The target was a DUF2513 domain-containing protein from Gammaproteobacteria, possibly one domain of the full protein.

Target sequence: MQRDMDLLREILLKLEGMSQQANSILTFKAGDLGIEGFTDDQVIYHFRLLADEGYIDQGGRPPLSGLMFRQLTWKGHDFADSVRDSEIWRKARGGALAAGGWTLDLIKDLAKGYVRKKLSDTTGIEL

Starting binder, a 64-residue minibinder: SNIVRVNIDEARRRLEEEPVAAFRELADMFREKGLFSEDALRSYANAVGLDDASFDELYRRVVQ

A model of the two together, with the target as the first chain:
């Protein structure tokens, strides 16, 4: 199963919206995230990758089926903050595709670079 | 929404004070939301502080 950068972003943004109470554990099915255009297997696979890479705190040893979620980590919040804006995401995604290979760190760095370019273009200030 | 949401401290307290009742409520909640499996329930119970030995005992008493 190939990694899909749109799905990784959508999972993190959806989970951010669910994390409203301290010290709670959530259990749900992949479909309960409400992400259109992907199978449950794709959502589960990507959720587990994000957990394994330290973006998602699952709250313990994960179940074999379904999803368990406690909170986004600092790393998860930092990524979500970097890519929440749709215009910034479109540019970062396009740059990552043009590179022919990507990591979440590359996408985040591209997103930050486009923010700097946008600020420079609109203010005239070299950043 | 079919999400099971539990406060960790409250769940741990309930399992300490009323283990059979608390476990039955958790199992029923998983069934109602279509999330029930021994594995899923174990992962959730472990996350709120129930060790595997205690889980096995309660699962046998309540579910089996």
């Amino acid at each position: 199963m190939q990694r899909d950068m749109d799905l990784l972003r959508e999972i993190l943004l959806k989970l951010e919206g669910m994390s409203q109470q301290a010290n709670s554990i959530l259990t749900f099915k992949a479909g309960d995230l409400g992400i259109e255009g992907f199978t449950d297997d794709q959502v589960i696979y990507h959720f587990r990758l994000l957990a394994d890479e330290g973006y998602i705190d699952q709250g313990g040893r994960p179940p074999l089926s379904g999803l368990m979620f406690r909170q986004l980590t600092w790393k998860g919040h930092d990524f979500a903050d970097s890519v929440r804006d749709s215009e910034i995401w479109r540019k970062a995604r396009g740059g990552a595709l043009a590179a022919g290979g990507w990591t979440l760190d590359l996408i985040k760095d591209l997103a930050k670079g486009y923010v700097r370019k946008k600020l420079s273009d609109t203010t005239g200030i070299e950043l | 929404s079919n999400i099971v949401r539990v406060n960790i401290d409250e769940a741990r307290r309930r399992l300490e004070e009323e283990p059979v009742a608390a476990f039955r409520e958790l199992a029923d909640m998983f069934r109602e939301k279509g999330l029930f499996s021994e594995d899923a329930l174990r992962s959730y119970a472990n996350a709120v502080g129930l060790d595997d030995a205690s889980f096995d005992e309660l699962y046998r008493r309540v579910v089996q």

The site centered on an exposed target strand, Ser24 to Phe28, beside a loop running from Gly59 to Gly66. Binder Val4 and Val6 paired with that strand through backbone hydrogen bonds, while the binder's third helix lay against the loop. Nothing was measured in a laboratory: all structures were predicted, and each effect was judged from the modelled interface.

## Variant 1: positions 3 and 30

Changing isoleucine 3 to phenylalanine and phenylalanine 30 to serine was disfavored by the calculation. The new ring at position 3 still touched target Met18 and Phe28 but traded Leu26 for Asp32, a poor partner for a hydrophobic group. Ser30, in the second helix, lost the packing against target Thr27. The starting design remained the running best.

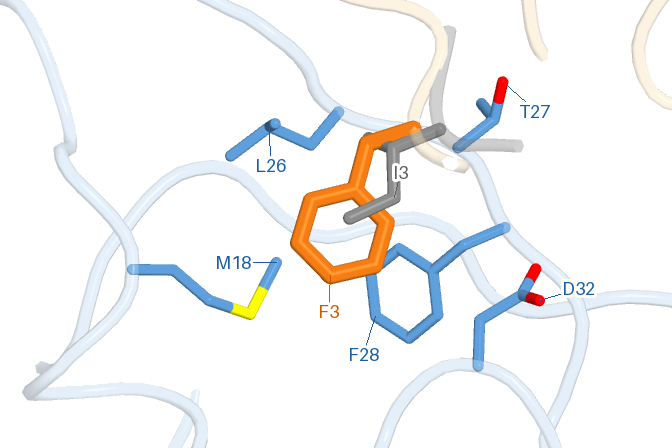
Isoleucine 3 to phenylalanine near target Met18, Leu26, Phe28 and Asp32, with the old side chain gray, the new one orange and target residues blue. Here and below, any dashes link polar atoms that lie close in one sampled model; a bond that most other predictions lack is treated as absent in the text.

## Variant 2: positions 5, 30, 40 and 52

Arginine 5 to glutamate, phenylalanine 30 to histidine, alanine 40 to methionine and aspartate 52 to glutamate together outperformed the start in silico, giving a new running best.

On the binder's strand, Arg5 had hydrogen-bonded to the target Met18 backbone. Glu5 instead bonded to Ser24 and the Gln21 backbone, still packing against Leu26. His30 turned packing on target Thr27 into a hydrogen bond. In the third helix, Ala40 had only grazed target Pro63, whereas the long, flexible Met40 rested on Thr27, Pro63 and Gly66, spanning strand and loop. In the fourth helix, Glu52 gained a salt bridge to target Arg61. No single substitution could be credited.

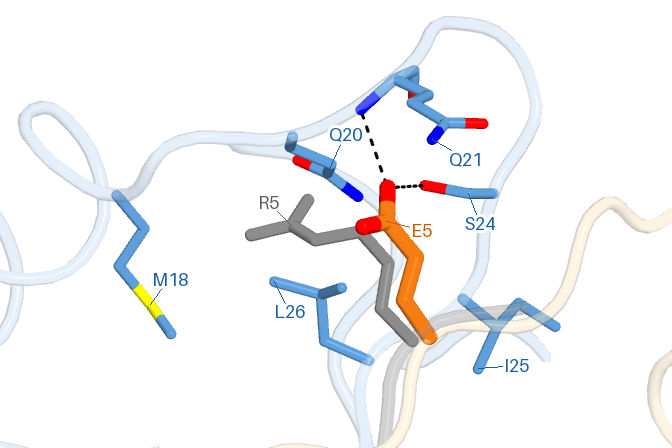
Arginine 5 to glutamate, with target Met18, Gln21, Ser24 and Leu26.

## Variant 3: positions 2 and 35

With asparagine 2 to aspartate and leucine 35 to phenylalanine, the design underperformed the running best by a wide margin. Both sat in loops. Asp2 formed a salt bridge with target Lys29 but brought its charge close to Asp32. Phe35 added target Thr27 to the leucine's contacts with Phe28 and Lys29, while binder Gly34 and Ser43 lost hydrogen bonds to target Lys29 and Pro62, respectively. The larger ring may have disturbed the fit.

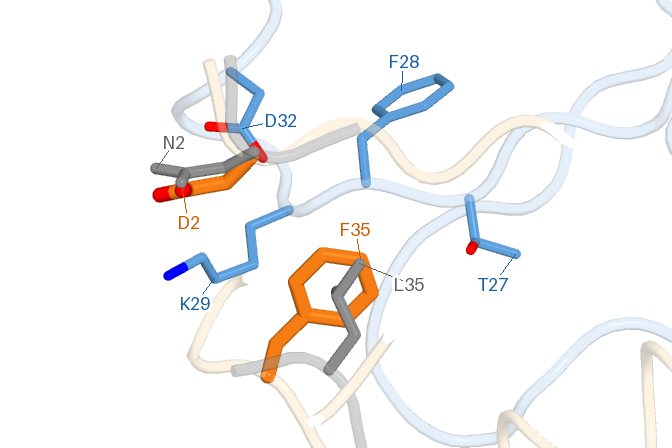
Leucine 35 to phenylalanine and asparagine 2 to aspartate, near target Thr27, Phe28, Lys29 and Asp32.

## Variant 4: positions 6 and 8

The calculation disfavored valine 6 to isoleucine combined with isoleucine 8 to proline. Ile6 preserved the strand pairing with target Ile25. Pro8, in the first helix, lost the backbone hydrogen bond to target Asn23 and the packing on Arg70. Proline has no amide hydrogen to donate, making it the likelier cause.

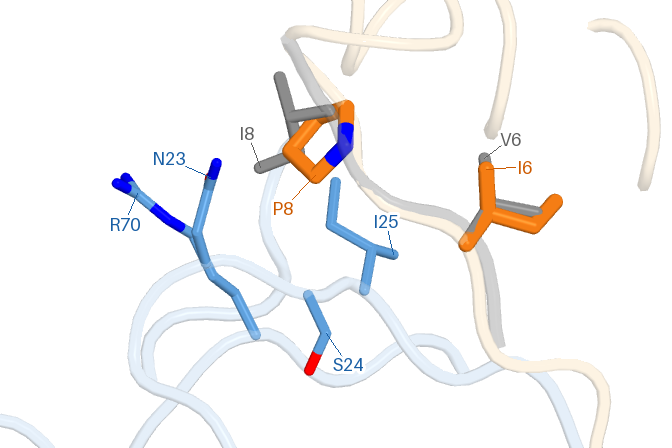
Isoleucine 8 to proline and valine 6 to isoleucine, beside target Asn23, Ser24, Ile25 and Arg70.

## Variant 5: positions 5, 8, 35 and 40

Glutamate 5 to leucine, isoleucine 8 to serine, leucine 35 to phenylalanine and methionine 40 to serine were strongly disfavored as a set. Leu5 could not hydrogen-bond to target Gln21 or Ser24. Ser8 added a bond to target Asn23 but kept only Ile25 as a packing partner, and Ser40 hardly reached Pro63. Phe35 again touched Thr27. Lost hydrophobic coverage and lost polar contacts probably both mattered.

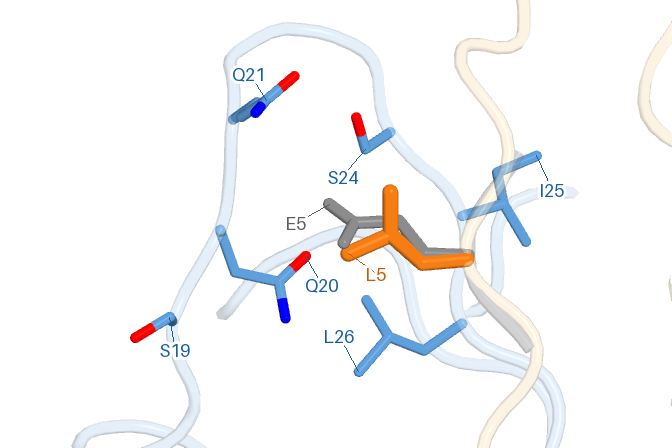
Glutamate 5 to leucine, with target Gln21, Ser24 and Leu26.

## Variant 6: positions 5 and 40

Reverting glutamate 5 to arginine and methionine 40 to alanine underperformed heavily in silico. Arg5 returned to the target Met18 backbone, abandoning Gln21 and Ser24, and Ala40 no longer spanned Thr27 and the loop. Binder His30 also lost its bond to Thr27. Glu5, Met40 or both therefore appeared important to the earlier gain.

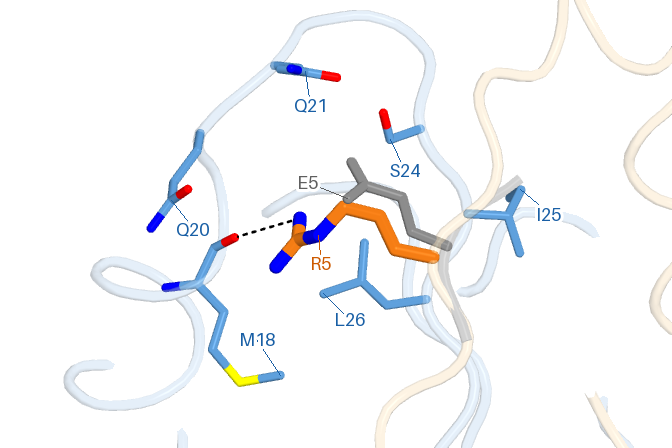
Glutamate 5 to arginine, among target Met18, Gln21, Ser24 and Leu26.

## Variant 7: positions 39 and 52

Aspartate 39 to glycine with glutamate 52 to lysine left the calculated result essentially unchanged, and the running best stood. Gly39, in the third helix, gave up packing on target Pro63 and Leu64 and a hydrogen bond to the Leu64 backbone. Lys52 lost the salt bridge to Arg61. Either these contacts contributed little, or new ones from binder His30, Leu35 and Tyr44 to target Thr27 compensated.

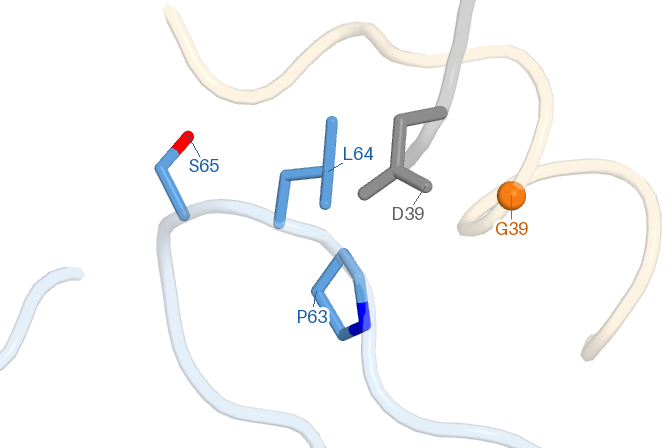
Aspartate 39 to glycine, next to target Pro63, Leu64 and Ser65.

## Variant 8: positions 35 and 52

The calculation strongly disfavored leucine 35 to lysine together with glutamate 52 to phenylalanine. Lys35 still lay against target Phe28 and Lys29, but put a positive charge near the latter. Phe52 made no lasting contact, and binder Arg42, Ser43 and Asn46 lost interactions with the target loop. Since losing the Arg61 salt bridge had just been tolerated, position 35 was the stronger suspect.

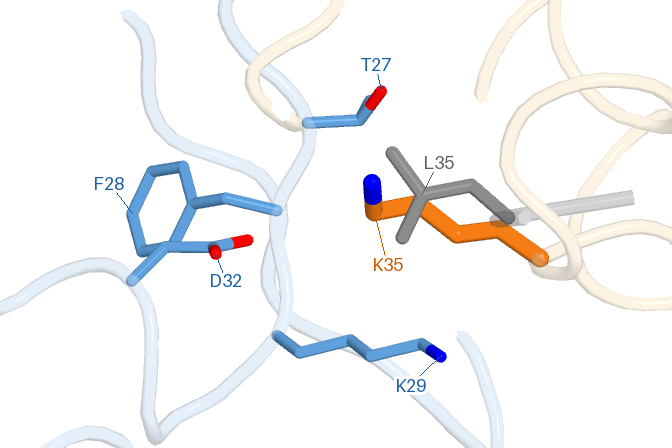
Leucine 35 to lysine, near target Phe28 and Lys29.

## Variant 9: positions 9 and 35

Aspartate 9 to histidine plus leucine 35 to phenylalanine also underperformed by a large margin. His9, in the first helix, retained the hydrogen bond to target Asn23 and added packing there. Phe35 reached target Thr27 once more, and binder Ser43 lost its bond to the Pro62 backbone. Phe35 was common to three large declines, which implicated it without isolating it.

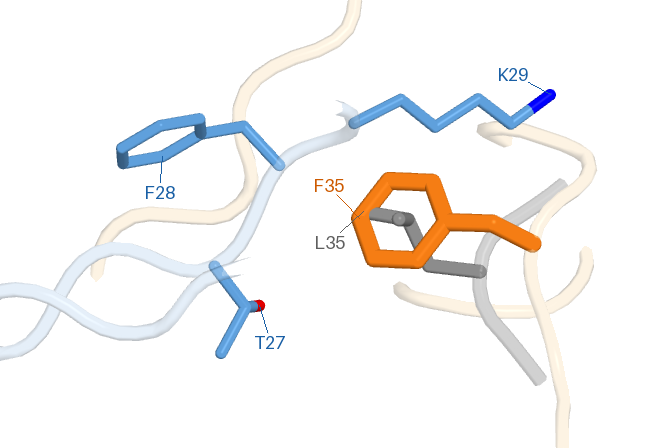
Leucine 35 to phenylalanine, against target Thr27, Phe28 and Lys29.

## Variant 10: positions 2 and 39

The pairing of asparagine 2 to proline and aspartate 39 to asparagine was disfavored by the calculation. Pro2 packed on target Asp32, which the asparagine had only brushed, and Asn39 reproduced the aspartate's contacts with Pro63 and Leu64. Binder Arg42 left target Arg61, and Gly34 lost its bond to Lys29. These shifts offered no clear explanation.

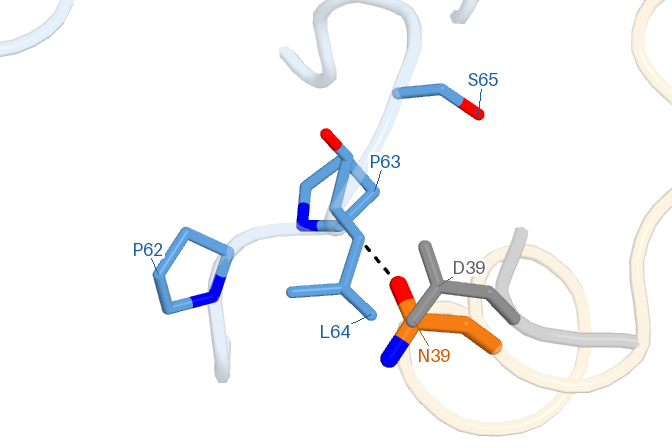
Aspartate 39 to asparagine, beside target Pro63 and Leu64.

## Variant 11: positions 2, 5, 39 and 42

A variant carrying asparagine 2 to threonine, glutamate 5 to isoleucine, aspartate 39 to glycine and arginine 42 to lysine underperformed in silico. Thr2 gained hydrogen bonds to target Asp32, but Ile5 kept only the packing on Leu26. Gly39 again released Pro63 and Leu64, and Lys42 lost both packing and like-charge proximity with Arg61. Because Gly39 had been tolerated before, the missing Glu5 bonds were a more plausible cause.

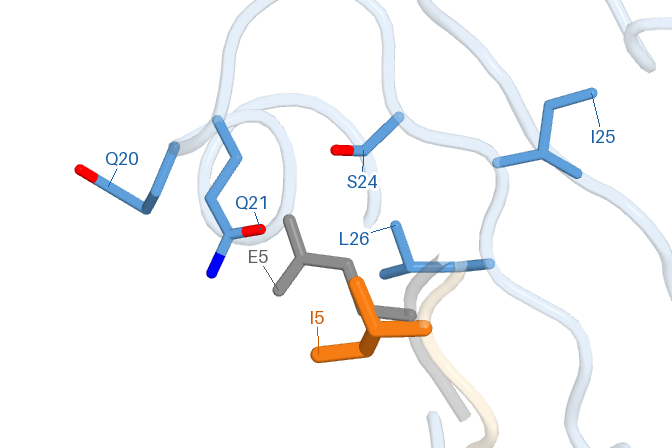
Glutamate 5 to isoleucine, with target Gln21, Ser24 and Leu26.

## Variant 12: positions 5 and 6

Glutamate 5 to leucine and valine 6 to glutamate were jointly disfavored. Leu5 touched only target Leu26. Glu6 maintained the backbone pairing with target Ile25, while binder Tyr44 lost contacts with Ile25 and Thr27. Neighboring side chains on a strand point in opposite directions, so a carboxylate moved along by one position probably could not replace Glu5.

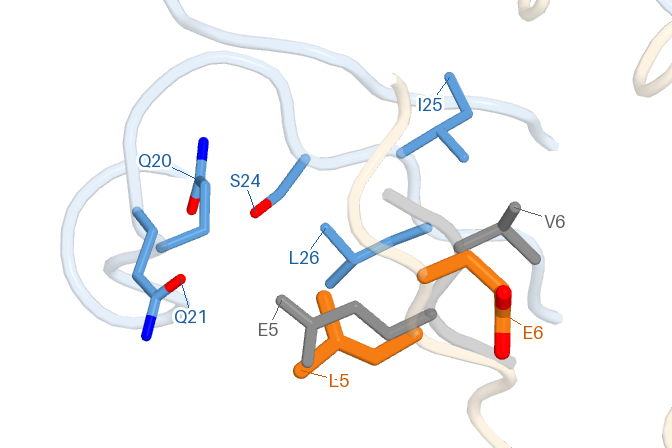
Glutamate 5 to leucine and valine 6 to glutamate, along target Gln21, Ser24, Ile25 and Leu26.

## Variant 13: positions 7 and 43

After asparagine 7 to phenylalanine and serine 43 to lysine, the design underperformed severely, and the complex could not be modelled with confidence. Asn7, on the strand, had only skimmed target Ala22 to Ser24. Ser43, in the third helix, had bonded to the backbone of target Arg61 and Pro62 while nestling against Pro63 and Met68. A long, charged lysine probably could not fit there, although Phe7 may have contributed.

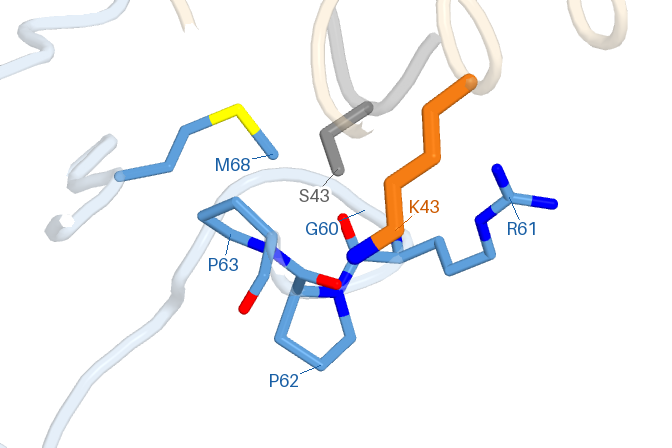
Serine 43 to lysine, laid onto the earlier design's pose, with target Arg61, Pro62, Pro63 and Met68.

## Variant 14: positions 5 and 33

The calculation disfavored glutamate 5 to aspartate accompanied by lysine 33 to threonine. Position 33, in the second helix, made only glancing contact with target Lys29 in either form. Asp5 held on to target Ser24 and Leu26 but, one methylene shorter, missed Gln21. Reach therefore seemed to matter as well as charge.

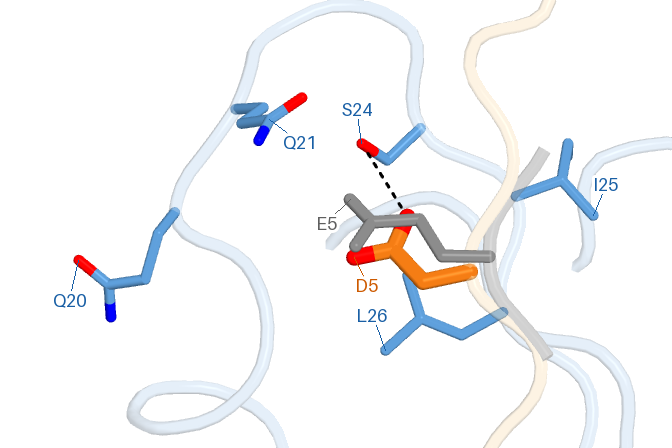
Glutamate 5 to aspartate, near target Gln21, Ser24 and Leu26.

## Variant 15: positions 33 and 35

Combining lysine 33 to glutamate with leucine 35 to isoleucine was heavily disfavored. Glu33 formed no stable contact, despite the nearby positive charge of target Lys29. Ile35 retained Phe28 and Lys29 and added Thr27. The contacts did not explain the decline, though isoleucine's branching near the backbone may have suited this loop poorly.

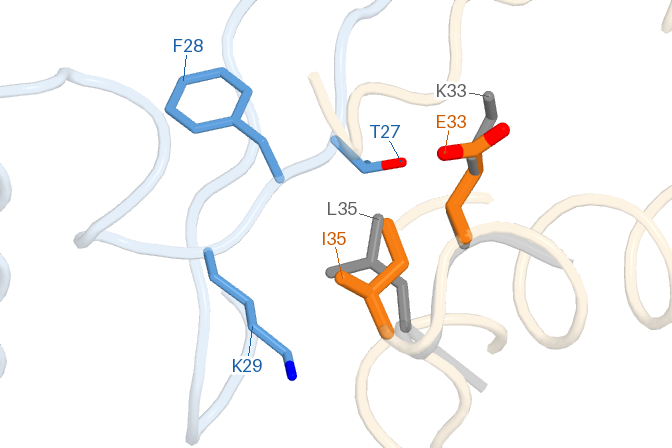
Leucine 35 to isoleucine and lysine 33 to glutamate, by target Thr27, Phe28 and Lys29.

## Variant 16: positions 37 and 44

Serine 37 to threonine with tyrosine 44 to valine outperformed the running best in silico and replaced it. Thr37, in a loop, came into marginal contact with target Ser65. In the third helix, Tyr44 had packed on target Ile25 and Thr27 and bonded to the Ile25 backbone, whereas Val44 simply packed on Ile25. Binder Val6 now packed there too, and Leu35 reached Thr27, although Gly34 lost its bond to Lys29. Removing the bulky ring may have allowed a closer hydrophobic fit, but the two substitutions were not separated.

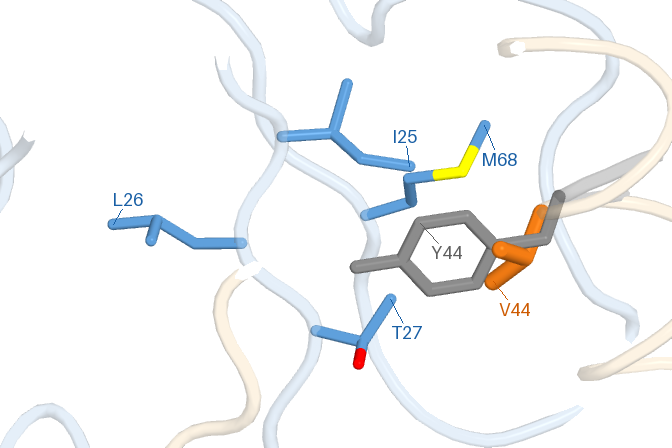
Tyrosine 44 to valine, with target Ile25 and Thr27.

## Variant 17: positions 6, 36, 37 and 52

Valine 6 to isoleucine, phenylalanine 36 to tyrosine, threonine 37 to serine and glutamate 52 to aspartate performed on a par with the running best in silico and were not carried forward. Ile6 paired with and packed on target Ile25 as valine had, and Asp52 kept the Arg61 salt bridge. Loop position 36 stayed clear of the target, and Ser37 still brushed Ser65. Tolerance of that reversion pointed to Val44 as the source of the preceding gain.

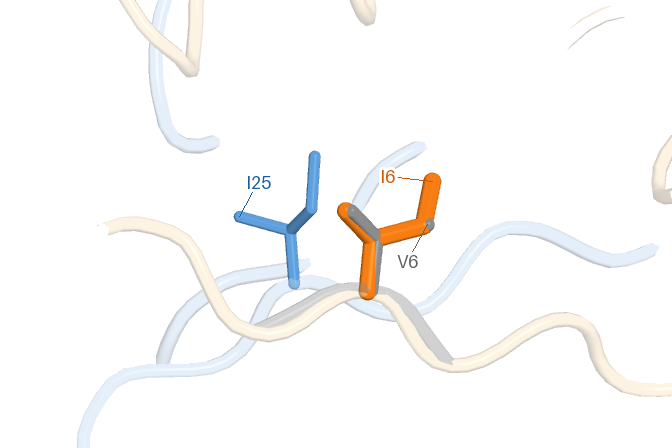
Valine 6 to isoleucine, beside target Ile25.

## The final design and the target's preferences

The overall best was variant 16, carrying Glu5, His30, Thr37, Met40, Val44 and Glu52. It far outperformed the start in silico, with a confidently predicted interface.

Final sequence: SNIVEVNIDEARRRLEEEPVAAFRELADMHREKGLFTEDMLRSVANAVGLDEASFDELYRRVVQ

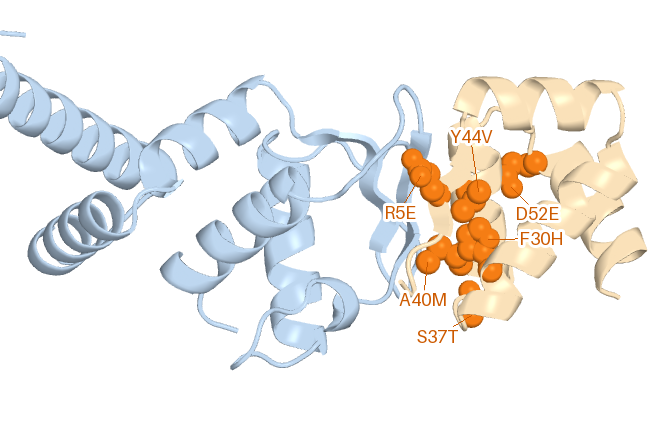
The final complex, with the target pale blue, the binder pale orange and side chains that differ from the start as orange spheres.

The predictions favored a binder that paired its backbone with target Thr27, Ile25 and Asn23 through positions 4, 6 and 8, and surrounded Ile25 with compact hydrophobic side chains: Val6, Ile8, Val44 and Ala47. They favored glutamate at position 5, long and polar enough to engage target Gln21 and Ser24, and methionine at 40 to span Thr27 and the loop. Leucine at 35 suited target Phe28 and Lys29, while a small serine at 43 fitted the loop backbone. Binder Ile3 and His30 completed the contact along the strand, and positions 37, 39 and 52 appeared more permissive.

The changes to avoid, each inferred from combined substitutions, were proline at 8, lysine at 43, a small residue at 40, and replacements for Glu5 or Leu35, even close relatives such as aspartate and isoleucine. Shape and reach appeared to count for more in the predictions than simply adding contacts.